Student: The target is a protein-glutamate methylesterase from Thermoanaerobacteraceae, or possibly one domain of it: MKNKCIVLIGSSTGGPRALEYLLSSLPENIGVPFIVVQHMPQKFTSLMAERLDIKCKIKVKEAEDGEVVRSDVAYITPGDKHLLLVKEGDEVKIKLLEQFDSIYKPSIDATFISASKLDSCIIAVILTGMGSDGSKGIRFLKEKKAFIISQDVESSIAKGMPYSAIKTGLVDKILPLDKIPQEIIEKVREFYGNQSIY

The starting binder is a nanobody: DVQLVESGGGVVQPGGSLRLSCVASGYIFKDFSMGWYRQAPGKEREKVAHISTGGFARYADSAKGRFTISRDESKNTVYLQMNSLRPEDTAAYYCRAQRGLGLKSYWGQGTLVTVSS

Predicted starting complex, target first:
Amino acid sequence: MKNKCIVLIGSSTGGPRALEYLLSSLPENIGVPFIVVQHMPQKFTSLMAERLDIKCKIKVKEAEDGEVVRSDVAYITPGDKHLLLVKEGDEVKIKLLEQFDSIYKPSIDATFISASKLDSCIIAVILTGMGSDGSKGIRFLKEKKAFIISQDVESSIAKGMPYSAIKTGLVDKILPLDKIPQEIIEKVREFYGNQSIY
Amino acid sequence: DVQLVESGGGVVQPGGSLRLSCVASGYIFKDFSMGWYRQAPGKEREKVAHISTGGFARYADSAKGRFTISRDESKNTVYLQMNSLRPEDTAAYYCRAQRGLGLKSYWGQGTLVTVSS
């Protein structure tokens, strides 16, 4: 089976509202998985996943160690873990770690760097947040021709993460929050339009 | 091509149950999300239930709590268990297979469900 496209989303301050808007705007048959890294304590990531699951057409769940990444699911990184994407055979699996070289837990960079080692098409999205987590990971992803979207500063509740991502010079599109779902949909259509169905 | 063949329709009294089946052929079933739709006489076709490639189900409000969609990968089959049937559930029921945005979806020929005394 050919590699599938994977959407990565990193967020922090203001992220839960931004994630709700983005994920609830997606159709049930989007055809790709979403990996979400929200800077949030462990007590709240499972609750956020449950709330989003009610509001979204795609499945939203907290990620479990060792599970296969499936299309039409958004996987929320548990607040006390780091999430790595690992290729095993023809599948991409989730690996949850206690420790990673980062002051953030969960680390957006950890997930982005792990995804850069895959053969998959990657769309990465940086949303509102404080700090600069994700900007290191963008450099790794861009070497593999990932498509990088940053929320614009004007629509971000917290400007740090979008600003840091934009300053890398590696972001392909800078968009207000309300335009990001359609951009993701268009990029997914382009990927499937170029892919053989045989 | 994908071929979808529905079965299990029939006539049942209000409050009764039916189980619809849809057997898929021609493609790798695991790559498709599957859905059940229905069309009553003079009405638009409407979604009843959907199940993702990973087995996660969603339901229309009219079906919640009464209908259950499931899939069996070993048999390339999707099911719709319909309980507590009402006259307004009378319709032709269609199976649909989908594989992401921009790709062709496939429809079955339908199976008729009639709920009446």

Both are numbered sequentially, with no antibody scheme. Where is the site?

Tutor: It spans the target's P27 to G31 loop, the stretch from D53 to K61, a patch around R70 to V73, and a helix bearing I185, V188, R189 and Y192. All structures and binding outcomes here are model predictions, not measurements.

Student: Round one edits the binder's CDR2: F to Y at position 56 and R to K at position 58. What happens?

Tutor: The score is essentially level, so the starting design remains the current lead. Either ring rests against target K59 and V73. Lysine keeps the salt bridge to target D53 and hydrogen bonds to the backbone of D53, C56 and I58, though not K57.

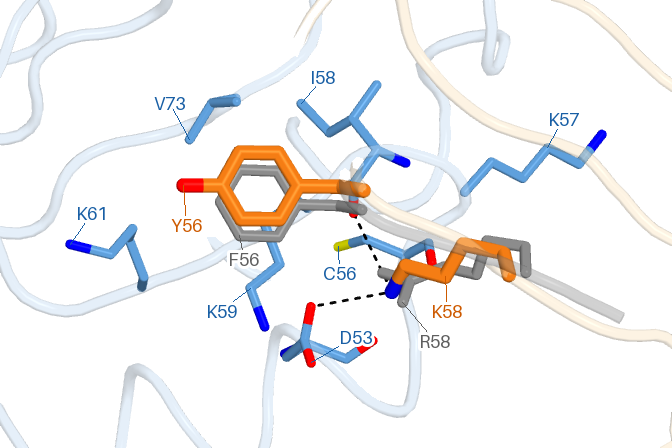
F to Y at position 56 and R to K at position 58 near target D53, K59 and V73, with old side chains gray, new ones orange and target residues blue. Throughout, dashed lines are the polar contacts of just the one model drawn; the text goes by what most predictions agree on, which may be fewer bonds.

Student: What about K to L at position 30, in CDR1, with R to S at position 58?

Tutor: That is a large predicted loss. The model finds no convincing placement for the binder. Binder K30 has no consistent contact, whereas serine lacks the reach and charge R58 offers target D53. I suspect position 58, but the edits aren't separated.

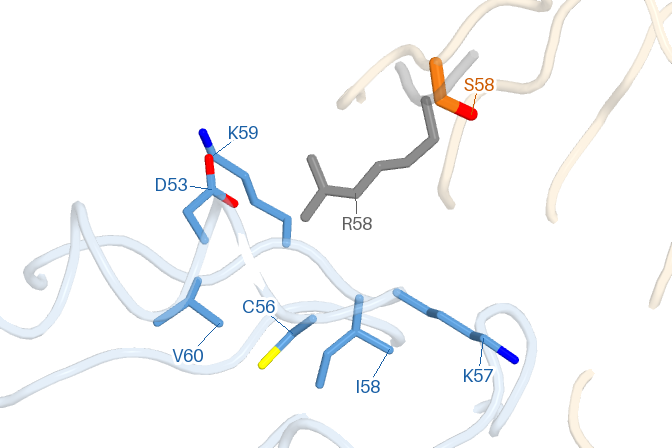
R to S at position 58, with target D53 and C56 to V60.

Student: And F to Y at position 56 with L to V at position 101, in CDR3?

Tutor: This ranks far higher and becomes the current lead. Y56 keeps the phenylalanine's partners. Valine preserves the backbone hydrogen bond to target N29 and the contact with I30, while trading P27 and I185 for V188 and R189. The shorter, branched side chain may sit better between loop and helix, though this round alone can't assign credit.

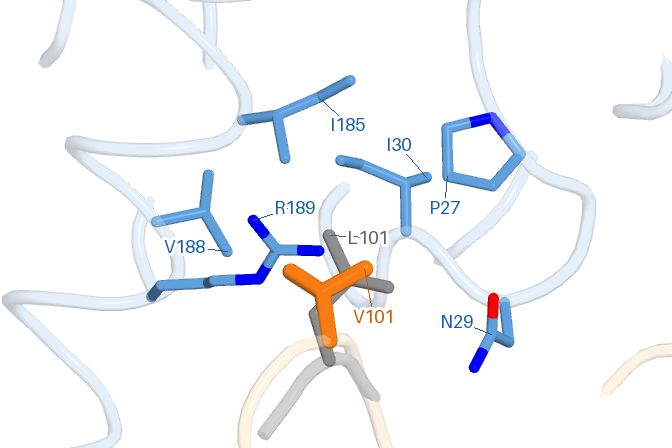
L to V at position 101, with target N29, I30, V188 and R189.

Student: Next is S to F at position 52, in CDR2.

Tutor: A predicted gain, and we carry it forward. Serine only grazes target D72, while phenylalanine lies against I58, K59 and D72, plausibly filling vacant space. Binder V101 also gains a backbone hydrogen bond to target I30.

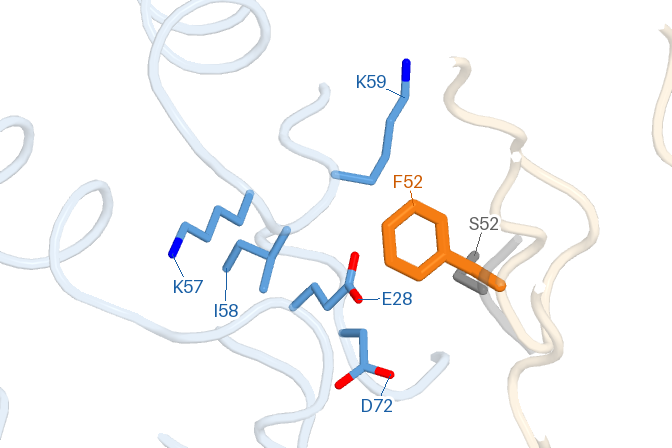
S to F at position 52, with target I58, K59 and D72.

Student: Suppose we then make F to R at position 52?

Tutor: The calculation strongly disfavors it. Arginine hydrogen bonds to the backbone of target K57 and still meets I58 and D72, but loses K59. A positive charge beside those lysines may be a poor substitute for a ring.

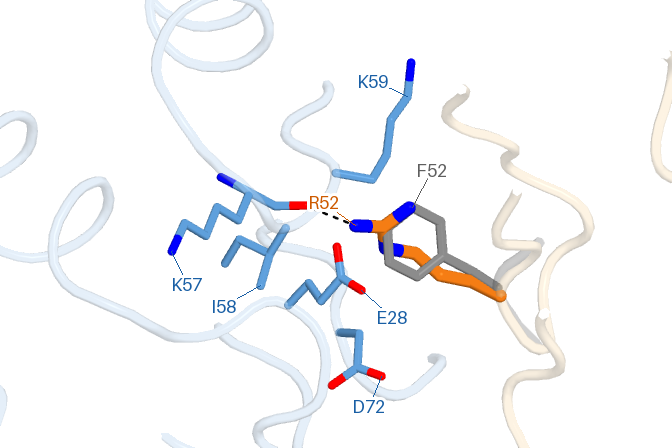
F to R at position 52, with target K57, I58, K59 and D72.

Student: How do G to A at position 54 and R to K at position 58 fare together?

Tutor: They are superior by the score, and both enter the current lead. Alanine's methyl group turns a glancing touch on target R70 into packing. K58 keeps the D53 salt bridge, exchanges a backbone hydrogen bond to target K57 for one to C56, and leans on K57. Binder Y37 gains a hydrogen bond to target E28, while V101 loses its bond to I30. Neither edit is tested alone.

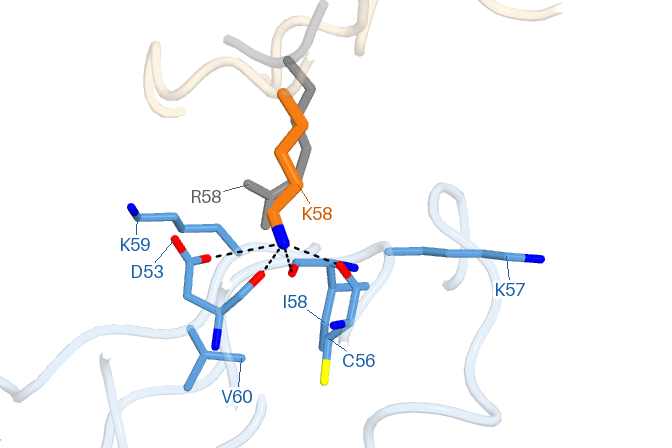
R to K at position 58, with target D53, C56, K57 and I58.

Student: What does K to L at position 104, in CDR3, do?

Tutor: The binder becomes much less likely to bind, by the model. Lysine has no stable target contact and leucine merely brushes target I197, so the contacts don't explain this.

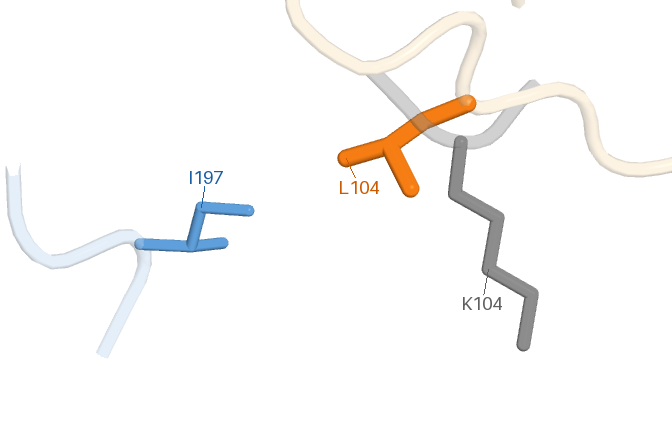
K to L at position 104, with target I197.

Student: And next door, L to A at position 103?

Tutor: It ranks far lower. Alanine still meets target Y192, and binder V101 regains its bond to target I30. Presumably a methyl group covers too little of the tyrosine ring.

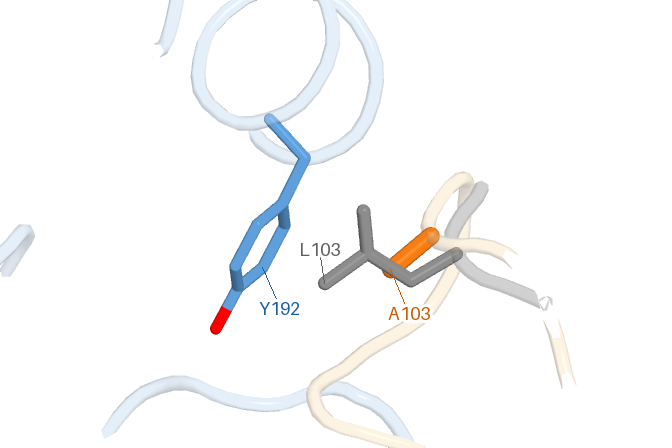
L to A at position 103, with target Y192.

Student: What if we reverse an earlier edit, with Y to F at position 56?

Tutor: The ranking hardly moves, so Y56 stays. Both rings contact target K59, K61 and V73. The hydroxyl seems dispensable, which points to valine as the source of round three's gain.

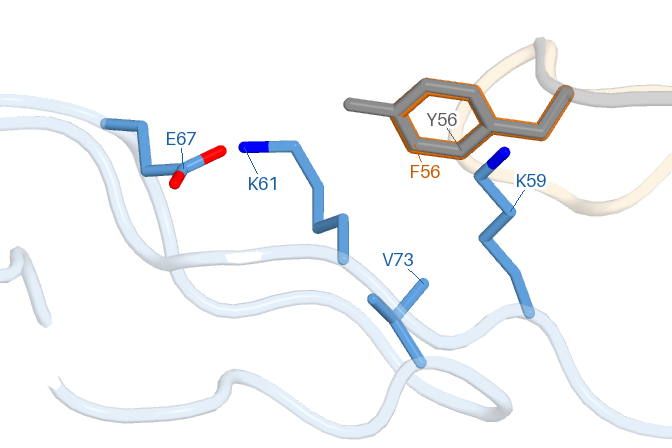
Y to F at position 56, with target K59, K61 and V73.

Student: Now two CDR3 edits: R to T at position 96 and R to S at position 99.

Tutor: The pair is far inferior by the score. Position 96 has no lasting contact either way, and position 99 loses light touches on target G31 and Y192. Binder V101 stops packing against target N29, although Q98 gains a hydrogen bond there. Loop shape or overall charge might matter, but neither edit can be singled out.

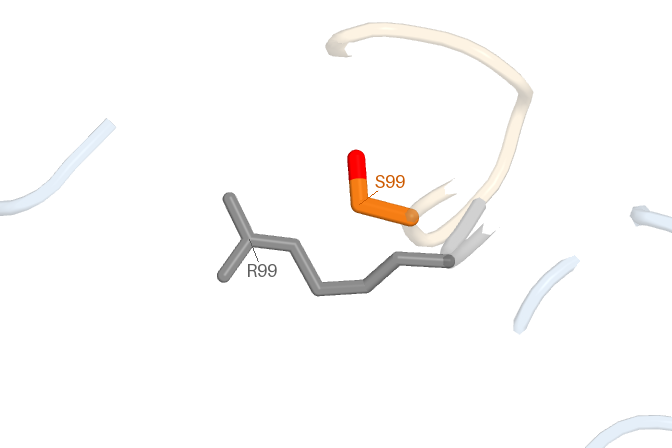
R to S at position 99, with no target residue near enough to draw.

Student: What of I to T at position 28, in CDR1, with L to A at position 103?

Tutor: It brings a large predicted loss. Binder position 28 stays off the target, and A103 still meets target Y192. Binder Y37 loses its bond to target E28. The alanine alone is already costly, so we learn little about threonine.

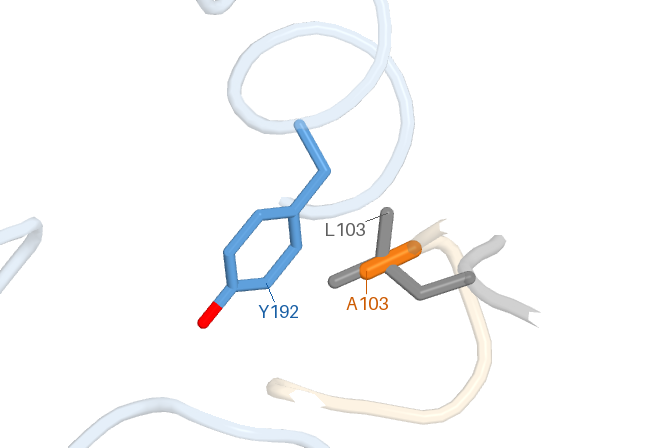
L to A at position 103, shown with target Y192.

Student: How about V to L at position 101?

Tutor: Leucine is disfavored by the calculation. It keeps the backbone bond to target N29 and reaches P27, but gives up V188. This isolates the preference for valine, perhaps through a closer fit against the helix.

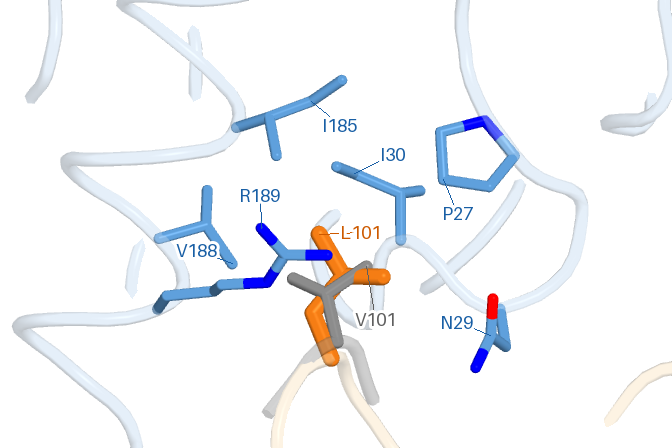
V to L at position 101, with target P27, N29, I185 and V188.

Student: And G to S at position 100?

Tutor: There is no real predicted change, so glycine stays. Glycine skims the target's N29 to G31 stretch and Y192; serine hydrogen bonds to the I30 backbone and presses on Y192. An added bond need not pay, since polar groups must shed water to form it.

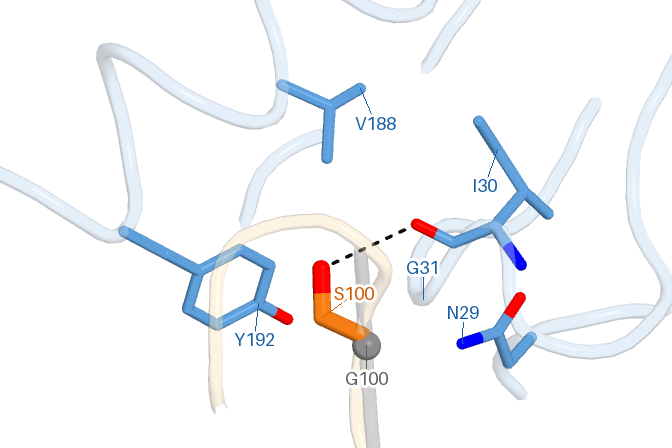
G to S at position 100, with target I30 and Y192.

Student: What comes of L to F at position 103?

Tutor: The two rank about equally, and leucine is retained. Both sit against target Y192, suggesting that hydrophobic bulk matters here more than aromaticity.

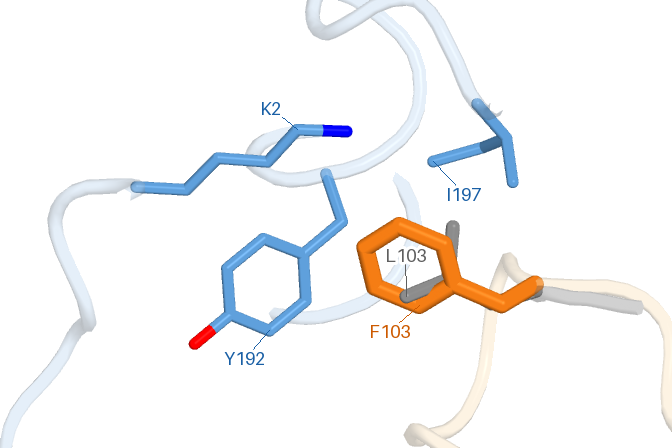
L to F at position 103, with target Y192 and I197.

Student: What about L to A at position 103 plus K to L at position 104?

Tutor: That is heavily disfavored by the calculation. The model no longer settles on a reliable complex, so new contacts can't be read. Each edit is also damaging separately.

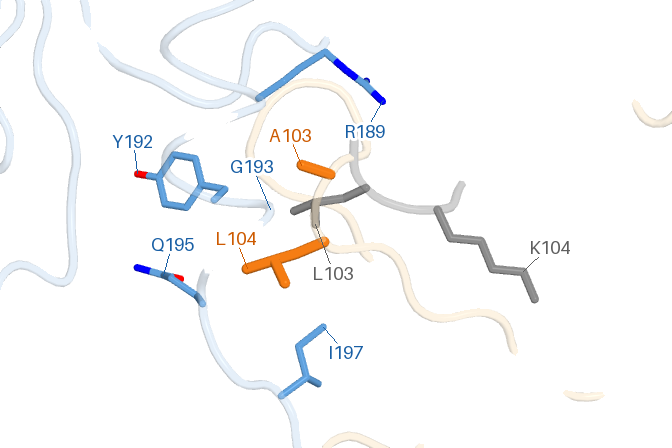
L to A at position 103 and K to L at position 104, with target R189, Y192 and I197.

Student: Take Q to R at position 98, in CDR3, with K to L at position 104.

Tutor: This ranks lower than the current lead. Glutamine rests on target N29; arginine adds a hydrogen bond there and a salt bridge to E28. Position 104 stays out of contact. The loss is milder than with L104 alone, so arginine may partly compensate.

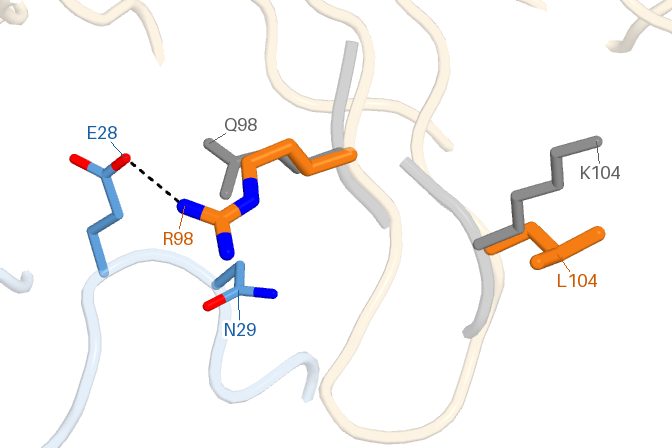
Q to R at position 98 and K to L at position 104, with target E28 and N29.

Student: And Q to R at position 98 with L to A at position 103?

Tutor: By the model, it is less likely to bind. Here R98 only grazes target N29, A103 remains on target Y192, and binder Y37 and H50 let go of target E28. The loss is again milder than without arginine, but the salt bridge is absent, so it can't explain both cases.

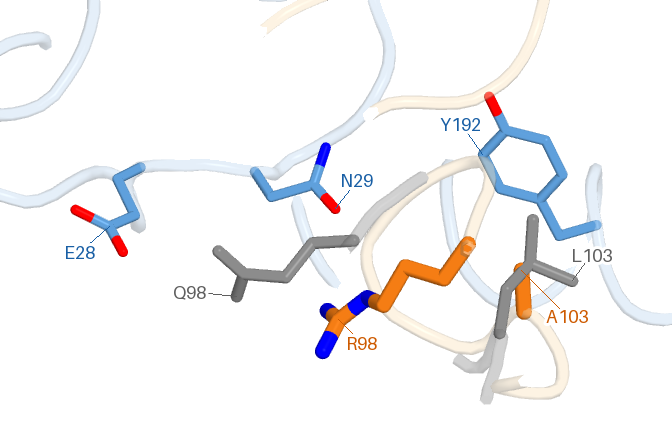
Q to R at position 98 and L to A at position 103, with target E28, N29 and Y192.

Student: What does F to L at position 52 give?

Tutor: A large predicted loss. Leucine holds on to target D72 but loses I58 and K59, and binder Y56 slips off target K61. Being hydrophobic seems insufficient; the broad ring probably spans this surface better.

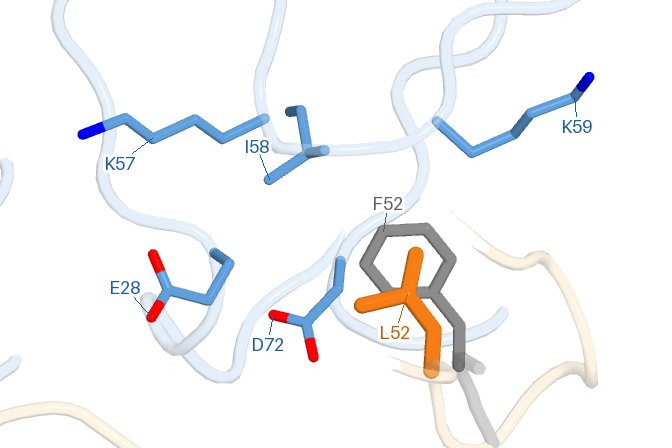
F to L at position 52, with target I58, K59 and D72.

Student: Which design is best overall?

Tutor: Round six's, which ranks far above the start and has a confidently predicted interface. It carries F52, A54, Y56, K58 and V101: DVQLVESGGGVVQPGGSLRLSCVASGYIFKDFSMGWYRQAPGKEREKVAHIFTAGYAKYADSAKGRFTISRDESKNTVYLQMNSLRPEDTAAYYCRAQRGVGLKSYWGQGTLVTVSS

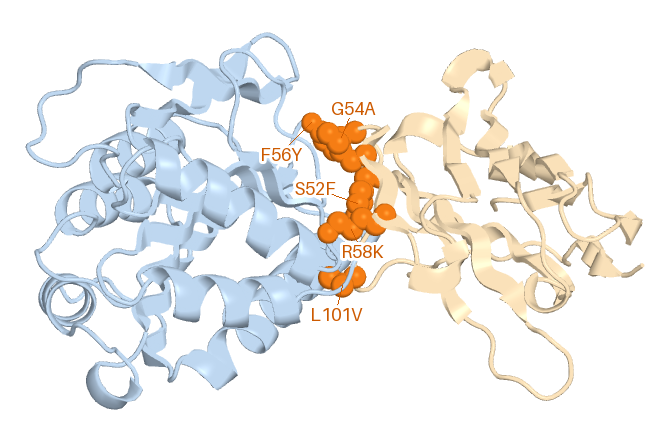
The whole final complex, with the target pale blue, the binder pale orange and side chains that differ from the start as orange spheres.

Student: So what does this target want from a binder?

Tutor: In CDR2, the predictions favor phenylalanine at 52 against target I58, K59 and D72, either tested aromatic at 56 over K59 and V73, and a long positive side chain at 58 for D53 and the nearby backbone. A54, against target R70, is favored together with K58. Framework Y37 and K47 engage target E28, though neither is varied.

In CDR3, they favor compact valine at 101 between the target's loop and helix, and leucine or phenylalanine at 103 on Y192. They disfavor arginine or leucine at 52, alanine at 103, leucine at 104, and the paired edits that remove R58 or both CDR3 arginines. Even a residue with no steady contact can matter to predicted binding.